# Fitting an antibody to a BON domain

The surface this antibody covers is mostly helix, edged by loops, with charged side chains lying among hydrophobic ones. It belongs to a BON domain-containing protein from Spirosoma.

Target sequence: MNSIPDEEQLKKNVEDRIREAILAIEPDAQVTVSVDMRTGKVVVEGADDDLVNRAIDSIPSSDSSDE

Starting antibody Fv: VH: QVQLKQSGPGLVQPGGSLSITCTVSGFSLSDYFVHWVRQSPGKGLEWLGVIFASGGTTYNTPFTSRLSINKDNSKSQVFFKMNSLQSNDTAIYYCARGIDIKSLGMDYWGQGTLVTVSA VL: DIQMTQSPVILSVSPGERVSFSCRASQSVLNYLHWYQQRTNGSPRLLIKYINELASGIPSRFSGSGSGTDFTLSINSVESEDIADYYCQQGVFIPATFGAGTKLELK

The two are predicted to dock like this:
């Protein structure tokens, strides 16, 4: 039985979203994202806090004007 | 047509138990999450827990010891049971369908079940 | 738990006016921000999912915007049927949490 529990799948979806946002700003970044779904704590190895904050703030930017 | 229909209102004695059946139509319980949310004047909308498509559950921490959510996919029914009710558990209780498997958002809601815990 | 703060508590507008509802999260909830409408004696109804995606059957006068911690619901021309309470909800962290709501009234 190799299925991932549903809560763990929610966790991985969030982690992937943050990782994708970081790579959209810095394509060469090598980052590991870990999210605690209960506390809301986000830990990112391989990126400084400024990059992480900018990446998270860019999700989603579909309706926002860049200027 | 997606619908969630809840069993009728409840009057519960202090210390008693609450059981609500949410009967769904227009979708399969094997494909969607079902959430439980209550609404009271004191605390507003309060998420209680979810039963996942797989049948696993996750509860809001204060309710873990006294809340149980189960389902029967073949009957299209979700069962909510809460024990040890007190006066501050008086609220309208809702079941709601999850919007997808990626978030805890909810699209279709039941009509609500008014639960009154008498003194 | 993530706190969701809505302002103002009450909005009073005339028919046809544009109105905006504010929602602030105590930390980033990414794009997992959903809006609900609840009419008197009714159940909540999903209006907008994921900040700006209109739910099925929702009129185009509703729109959403924002990112991270600051979110806005807008109605570009209020109609009488829009009299209701409006709630924001984060759906990423456990437990899911709702704002206290903003009541829309017509003058």
């Amino acid at each position: 039985m190799n299925s991932i529990p549903d809560e763990e799948q929610l966790k991985k979806n969030v982690e992937d979203r943050i990782r994708e946002a970081i790579l959209a700003i810095e394509p060469d970044a090598q980052v590991t994202v870990s999210v605690d779904m209960r506390t809301g704590k986000v830990v990112v190895e391989g990126a400084d806090d400024d990059l992480v904050n900018r990446a998270i703030d860019s999700i989603p930017s579909s309706d926002s004007s860049d200027e | 047509q997606v619908q969630l229909k809840q069993s009728g209102p409840g009057l519960v004695q202090p210390g008693g138990s609450l059981s609500i059946t949410c009967t769904v139509s227009g979708f399969s319980l094997s494909d969607y999450f079902v959430h439980w949310v209550r609404q009271s004047p004191g605390k507003g909308l309060e998420w209680l827990g979810v039963i996942f498509a797989s049948g696993g559950t996750t509860y809001n921490t204060p309710f873990t010891s006294r809340l149980s959510i189960n389902k029967d996919n073949s009957k299209s029914q979700v069962f909510f049971k809460m024990n040890s009710l007190q006066s501050n558990d008086t609220a309208i209780y809702y079941c709601a369908r999850g919007i997808d498997i990626k978030s805890l958002g909810m699209d279709y809601w039941g009509q609500g079940t008014l639960v009154t815990v008498s003194a | 738990d993530i706190q969701m703060t809505q302002s103002p508590v009450i909005l009073s507008v005339s028919p046809g006016e544009r109105v905006s509802f504010s929602c602030r999260a105590s930390q980033s909830v990414l794009n997992y921000l959903h809006w609900y409408q609840q009419r008197t004696n009714g159940s909540p109804r999903l209006l907008i999912k994921y900040i700006n995606e209109l739910a099925s059957g929702i009129p185009s006068r509703f729109s959403g915007s924002g990112s991270g911690t600051d979110f806005t619901l807008s109605i570009n021309s209020v109609e009488s049927e829009d009299i209701a309470d409006y709630y924001c909800q984060q759906g990423v962290f456990i437990p899911a949490t709702f704002g206290a709501g903003t009541k829309l009234e017509l003058k």

Every structure and binding change here is a computational prediction, not an observation. H: and L: mark the binder's heavy and light chains, target residues have no prefix, and numbering runs sequentially along each chain rather than following an antibody scheme. Each mutant is built on the running best and compared with it.

## The light chain beside R17

Can I order L:N31D without worrying about losing binding? The starting asparagine, in CDR-L1, hydrogen-bonds to R17 and rests against I59 and P60.

Result: Yes, binding is predicted to improve, and this becomes the running best. Aspartate keeps the P60 contact and forms a salt bridge with R17. The likely benefit is a complementary charge with almost no change in size.

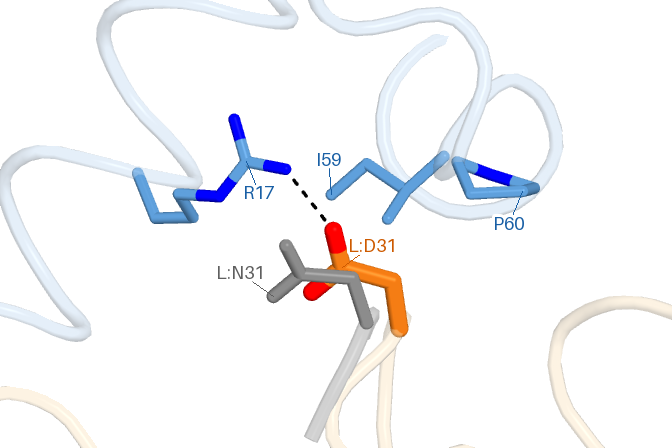
L:N31D beside R17, I59 and P60, with the old side chain gray, the new one orange and target residues blue. These views use one predicted model apiece and draw its polar contacts as dashes; a bond that most other predictions lack is treated as absent in the text.

What does L:Y32F do to affinity? This neighboring tyrosine only grazes N13, V14 and R17.

Result: Nothing meaningful; predicted affinity holds steady, and the swap is not kept. Phenylalanine still brushes V14 and R17, suggesting that the hydroxyl contributes little.

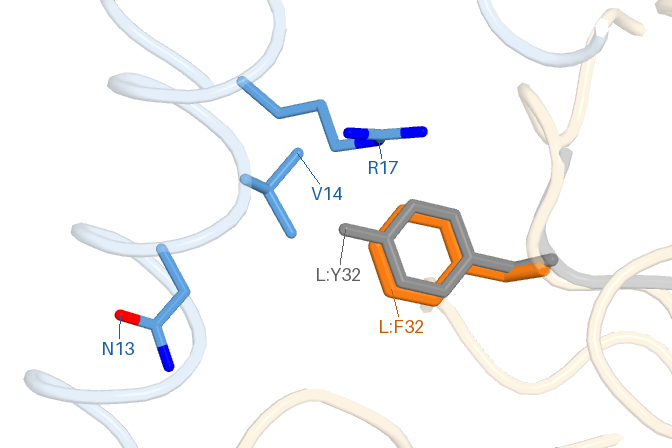
L:Y32F near N13, V14 and R17.

## Around D6, E7 and L10

Does a mutant with H:F52D, L:D31G and L:I94Y hold on as well as before? H:F52, in CDR-H2, lies against D6, E7 and L10, while L:D31 pairs with R17. L:I94, in CDR-L3, contacts E7 and R38 and shares a backbone hydrogen bond with M37.

Result: No, its predicted hold is far weaker. Tyrosine adds packing against L10 and M37, but glycine gives up the salt bridge, and H:D52 puts negative charge beside D6. Hydrogen bonds to E7 and R38 also disappear. The charge changes plausibly outweigh any better packing.

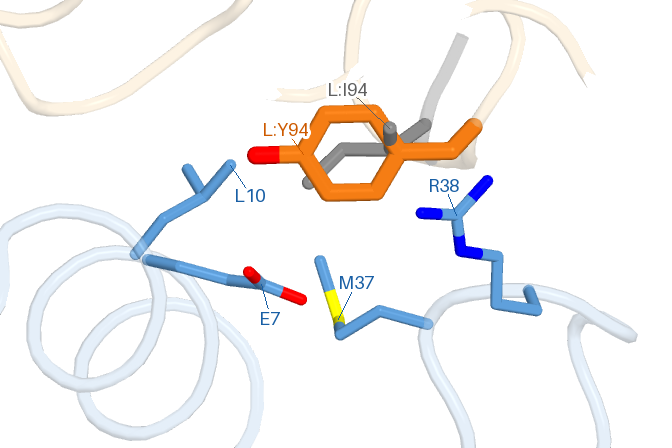
L:I94Y among E7, L10, M37 and R38.

Can I order H:F52H, H:T58W, L:D31N and L:I51W without risking binding? Besides the ring against L10 and the R17 salt bridge, these alter H:T58, which hydrogen-bonds to E7, and L:I51, which touches P60.

Result: No, binding is expected to drop sharply. The mutant cannot be placed reliably on the target, so contacts offer no explanation. Lost charge pairing and crowding by the tryptophans are both possibilities.

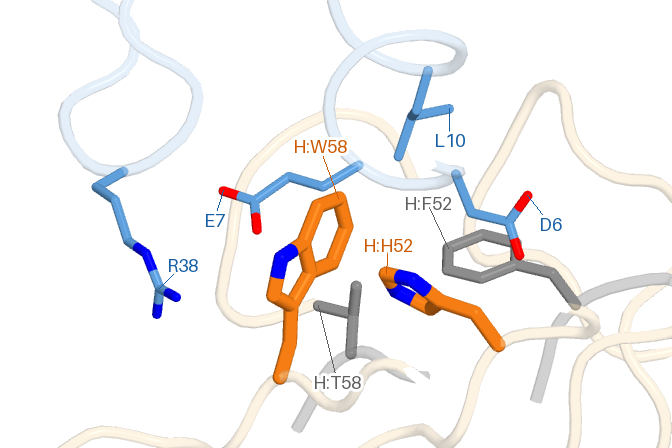
H:F52H and H:T58W with D6, E7, L10 and R38.

What do H:F52I, L:D31L and L:I94P do to affinity? The original residues cover L10, pair with R17 and bond to the M37 backbone, respectively.

Result: They lower predicted affinity greatly, and no dependable bound structure emerges. Leucine cannot form a salt bridge and proline has no backbone NH to donate, but neither can be singled out.

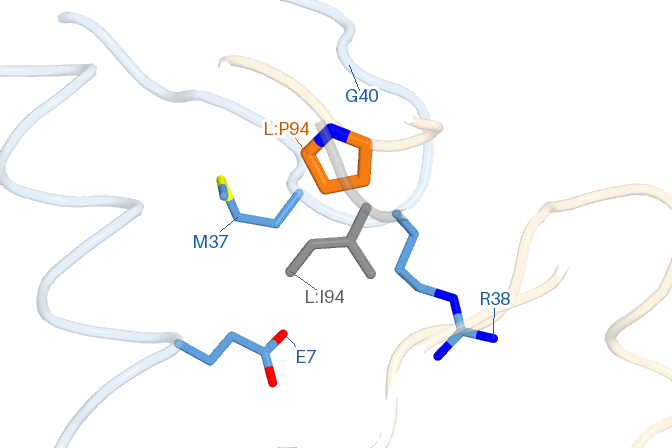
L:I94P near E7, M37, R38 and G40.

With H:I101Q, L:Y32F and L:I94F, does the binder hold on as well? H:I101, in CDR-H3, skims L10 and N13, L:Y32 lightly touches the same helix, and L:I94 sits against E7 and R38.

Result: Yes, and better, the prediction says. All three swaps join the running best. L:F94 keeps isoleucine's contacts and adds packing with L10 and M37, L:F32 settles against V14, and H:Q101 only brushes L10. H:K102 gains a backbone hydrogen bond to N13, while H:Y59 loses its bond to R38. Fuller hydrophobic coverage by L:F94 is a plausible reason, though that swap is never tested alone.

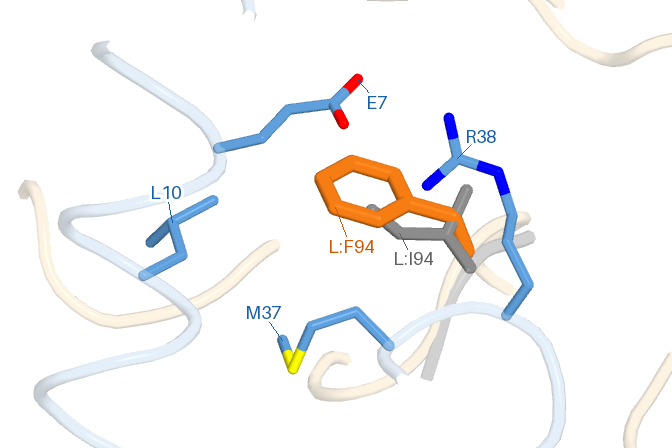
L:I94F among E7, L10, M37 and R38.

Is it safe for binding to order H:F52I, H:Y59P, L:S28H and L:N52Y? H:F52 now covers S3, D6 and L10, and L:S28 grazes I56. The other two make no lasting contact.

Result: No, predicted binding drops. L:H28 hydrogen-bonds to the I56 backbone, L:Y52 reaches P60, and H:T61 bonds to R38. However, H:I52 touches only D6, H:S54 loses its D6 bond, and H:T58 switches from E7 to D6. Gains at the rim apparently cannot repay a disturbed CDR-H2.

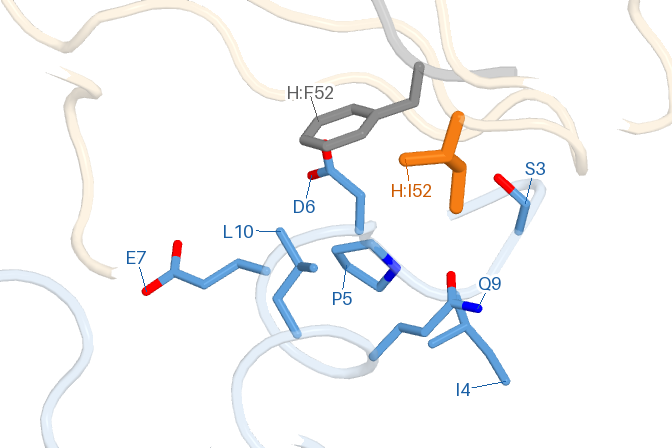
H:F52I near S3, D6, E7 and L10.

## The CDR3 loops

What does H:L104K do to affinity? This CDR-H3 leucine makes only glancing contact with L10.

Result: It lowers predicted affinity. Lysine touches L10 just as lightly, so the contacts do not explain the loss. A charge may be costly so near a hydrophobic patch.

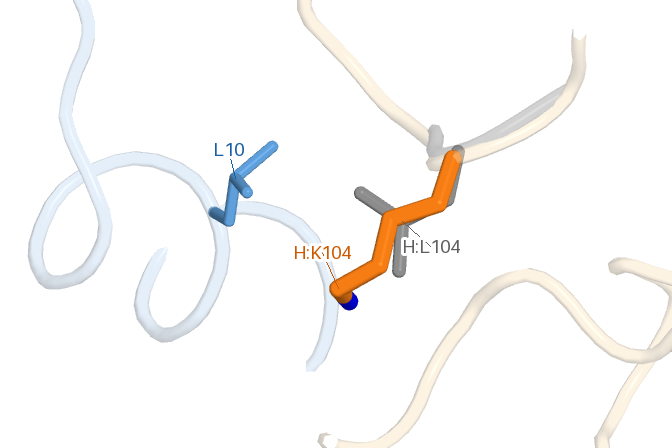
H:L104K beside L10.

Does the binder keep its hold with H:F33Y, H:K102E, H:S103G and L:F93I? H:F33 and H:S103 skim L10, H:K102 rests on N13 and makes a backbone hydrogen bond with it, and L:F93 covers M37 and G40.

Result: Yes, its modelled hold improves, and all four swaps carry forward. L:I93 covers the same residues, H:Y33 and H:G103 still skim L10, and H:E102 retains the backbone bond. H:Q101 gains its own backbone bond to N13 and L:F32 leans on R17, although L:Q27 loses its bond to G40. The benefit may come from neighbors settling, with no single swap to credit.

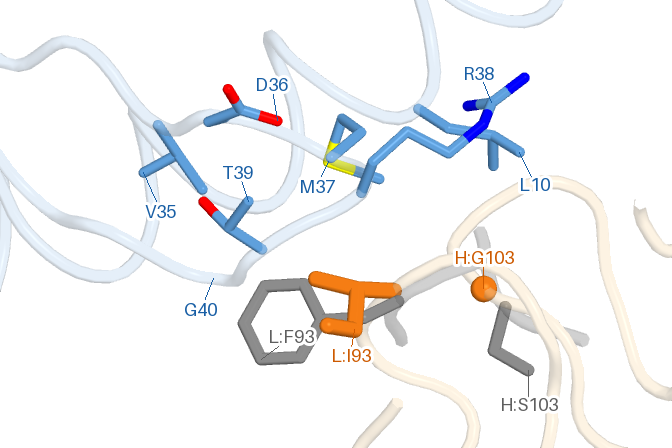
L:F93I and H:S103G with L10 and the target stretch from V35 to G40.

Can I order L:A96S without losing binding? This CDR-L3 alanine has no consistent contact with the target.

Result: Yes, binding is expected to hold steady. Serine finds no target partner either, which probably explains the indifference. The running best keeps alanine.

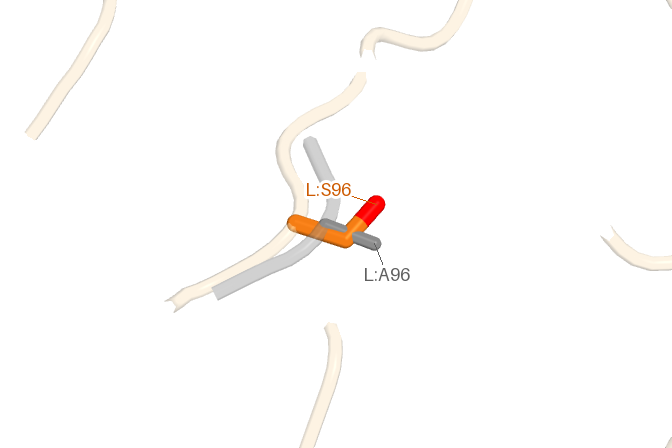
L:A96S, with no target residue close enough to draw.

How does H:L104Y affect affinity? The leucine still sits just within reach of L10.

Result: Predicted affinity falls steeply, and the binding geometry becomes uncertain. Together with the lysine mutant, this suggests a site suited to a moderately sized nonpolar residue, perhaps because it supports the loop's shape.

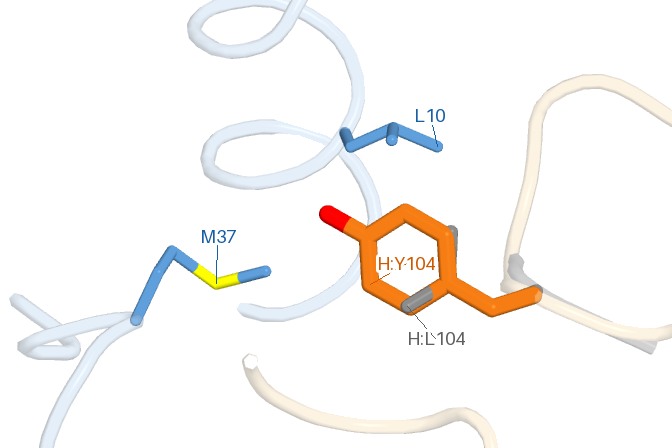
H:L104Y near L10 and M37.

## Across the helical face

Does a mutant carrying H:Y33P, H:S54N, H:G56Y and L:F32W hold on as well? H:Y33 brushes L10, H:S54 hydrogen-bonds to D6, H:G56 skims N2, S3 and D6, and L:F32 lies against V14 and R17.

Result: No, it is predicted to hold on much less well. Tryptophan adds N13 contact, but the binder shifts, losing hydrogen bonds to S3, D6 and N13. Neither H:P33 nor H:Y56 steadily engages the target. Added bulk and proline's rigidity may spoil the fit.

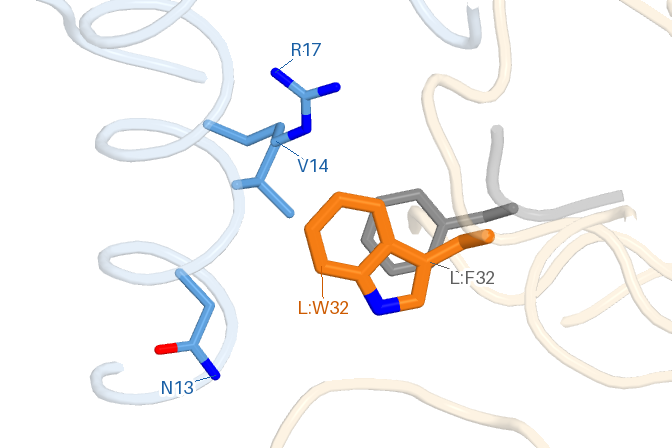
L:F32W against N13, V14 and R17.

Can I order H:G56T, H:T57M and L:F94Y and count on keeping binding? H:G56 lies near the target's N-terminus, H:T57 has a backbone hydrogen bond to S3, and L:F94 contacts E7, L10, M37 and R38.

Result: No, computed binding weakens. H:T56 and H:M57 merely graze the target, and both the S3 bond and H:F52's packing there vanish. L:Y94 retains L10 and M37 but loses E7 and R38. Either site could be responsible.

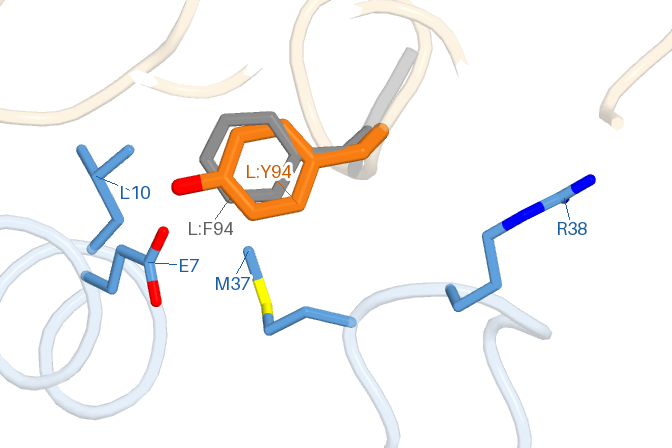
L:F94Y among E7, L10, M37 and R38.

What does L:L30V do to affinity? This CDR-L1 leucine nestles against I18, I56 and I59.

Result: Predicted affinity stays about level, and leucine remains. The shorter valine contacts R17 and I18, while L:S67 picks up D57. The new contacts seem to offset those lost.

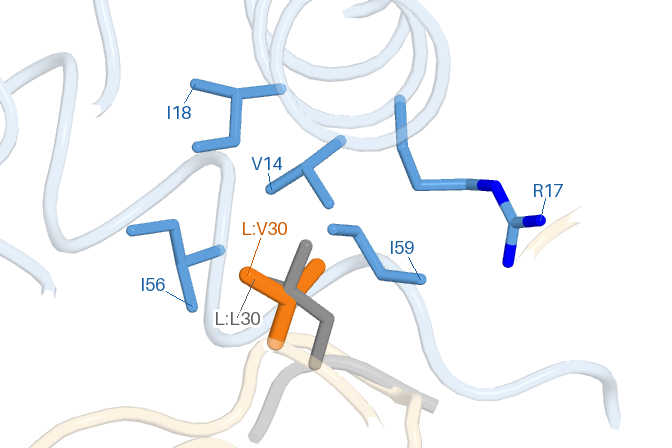
L:L30V with V14, R17, I18, I56 and I59.

Does the H:Y33W mutant hold on as well as before? The CDR-H1 tyrosine hardly reaches L10.

Result: No, its predicted hold is weaker. Tryptophan makes no stable target contact. H:L104 gains packing with L10, but H:F52 loses S3 and L10, and H:T57 loses its S3 bond. The larger ring probably displaces its neighbors.

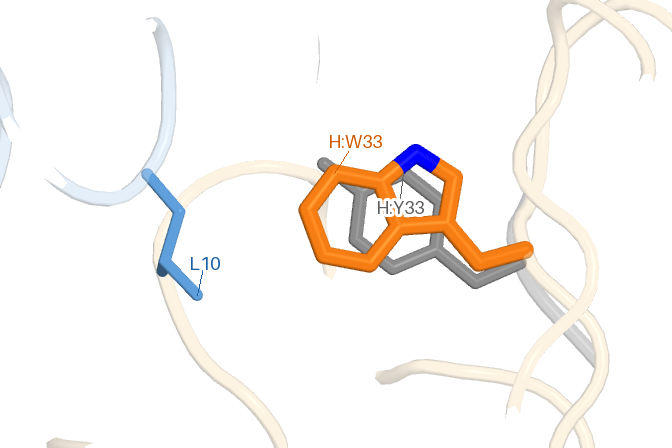
H:Y33W near L10.

Can I order H:F52L, H:G56N, L:D31Y and L:V92L without sacrificing binding? H:F52 covers S3, D6 and L10, with H:G56 nearby. L:D31 pairs with R17 and touches I59 and P60, while L:V92 meets V14.

Result: No, a large loss is predicted. There is no trustworthy bound arrangement to inspect, though removing the salt bridge and the H:F52 ring may both contribute.

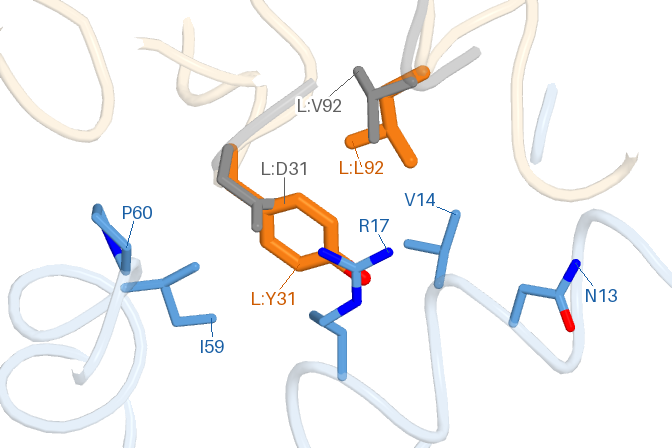
L:D31Y and L:V92L laid onto the earlier design's pose, near N13, V14, R17, I59 and P60.

## What this surface wants

The best design overall carries H:F33Y, H:I101Q, H:K102E, H:S103G, L:N31D, L:Y32F, L:F93I and L:I94F, and is predicted to bind far better than the start.

Final sequences: VH: QVQLKQSGPGLVQPGGSLSITCTVSGFSLSDYYVHWVRQSPGKGLEWLGVIFASGGTTYNTPFTSRLSINKDNSKSQVFFKMNSLQSNDTAIYYCARGIDQEGLGMDYWGQGTLVTVSA VL: DIQMTQSPVILSVSPGERVSFSCRASQSVLDFLHWYQQRTNGSPRLLIKYINELASGIPSRFSGSGSGTDFTLSINSVESEDIADYYCQQGVIFPATFGAGTKLELK

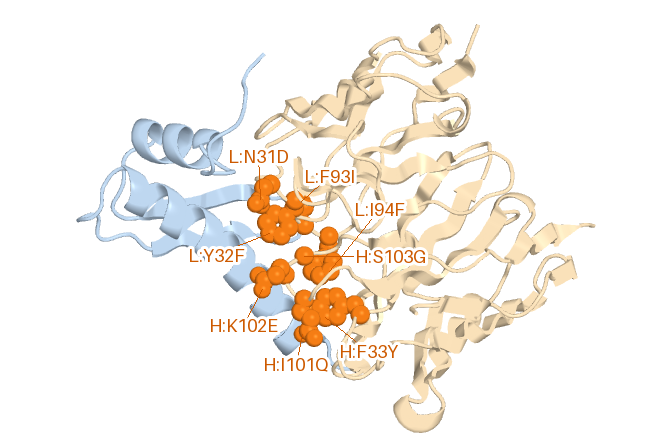
The final complex, with the target pale blue, the binder pale orange and side chains that differ from the start as orange spheres.

The predictions favor a small acidic residue facing R17: L:D31 is the only gain isolated by a single swap. They also favor hydrophobic coverage, with the rings of H:F52 and L:F94 against L10, L:F32 and L:V92 against V14, and L:I93 beside M37. Either leucine or valine suits L:30, next to I18.

Around that packing, the favored design uses small polar residues, H:S54 and H:T58, to hydrogen-bond with D6 and E7. Backbone bonds link H:T57 to S3, and H:Q101 and H:E102 to N13, so loop shape probably matters there.

The predictions discourage lysine or tyrosine at H:104 and tryptophan at H:33, even though both positions scarcely meet the target. Every mutant replacing H:F52 or L:D31 also fares worse, although always alongside other swaps, so keeping both is the cautious choice, as is keeping negative charge away from D6.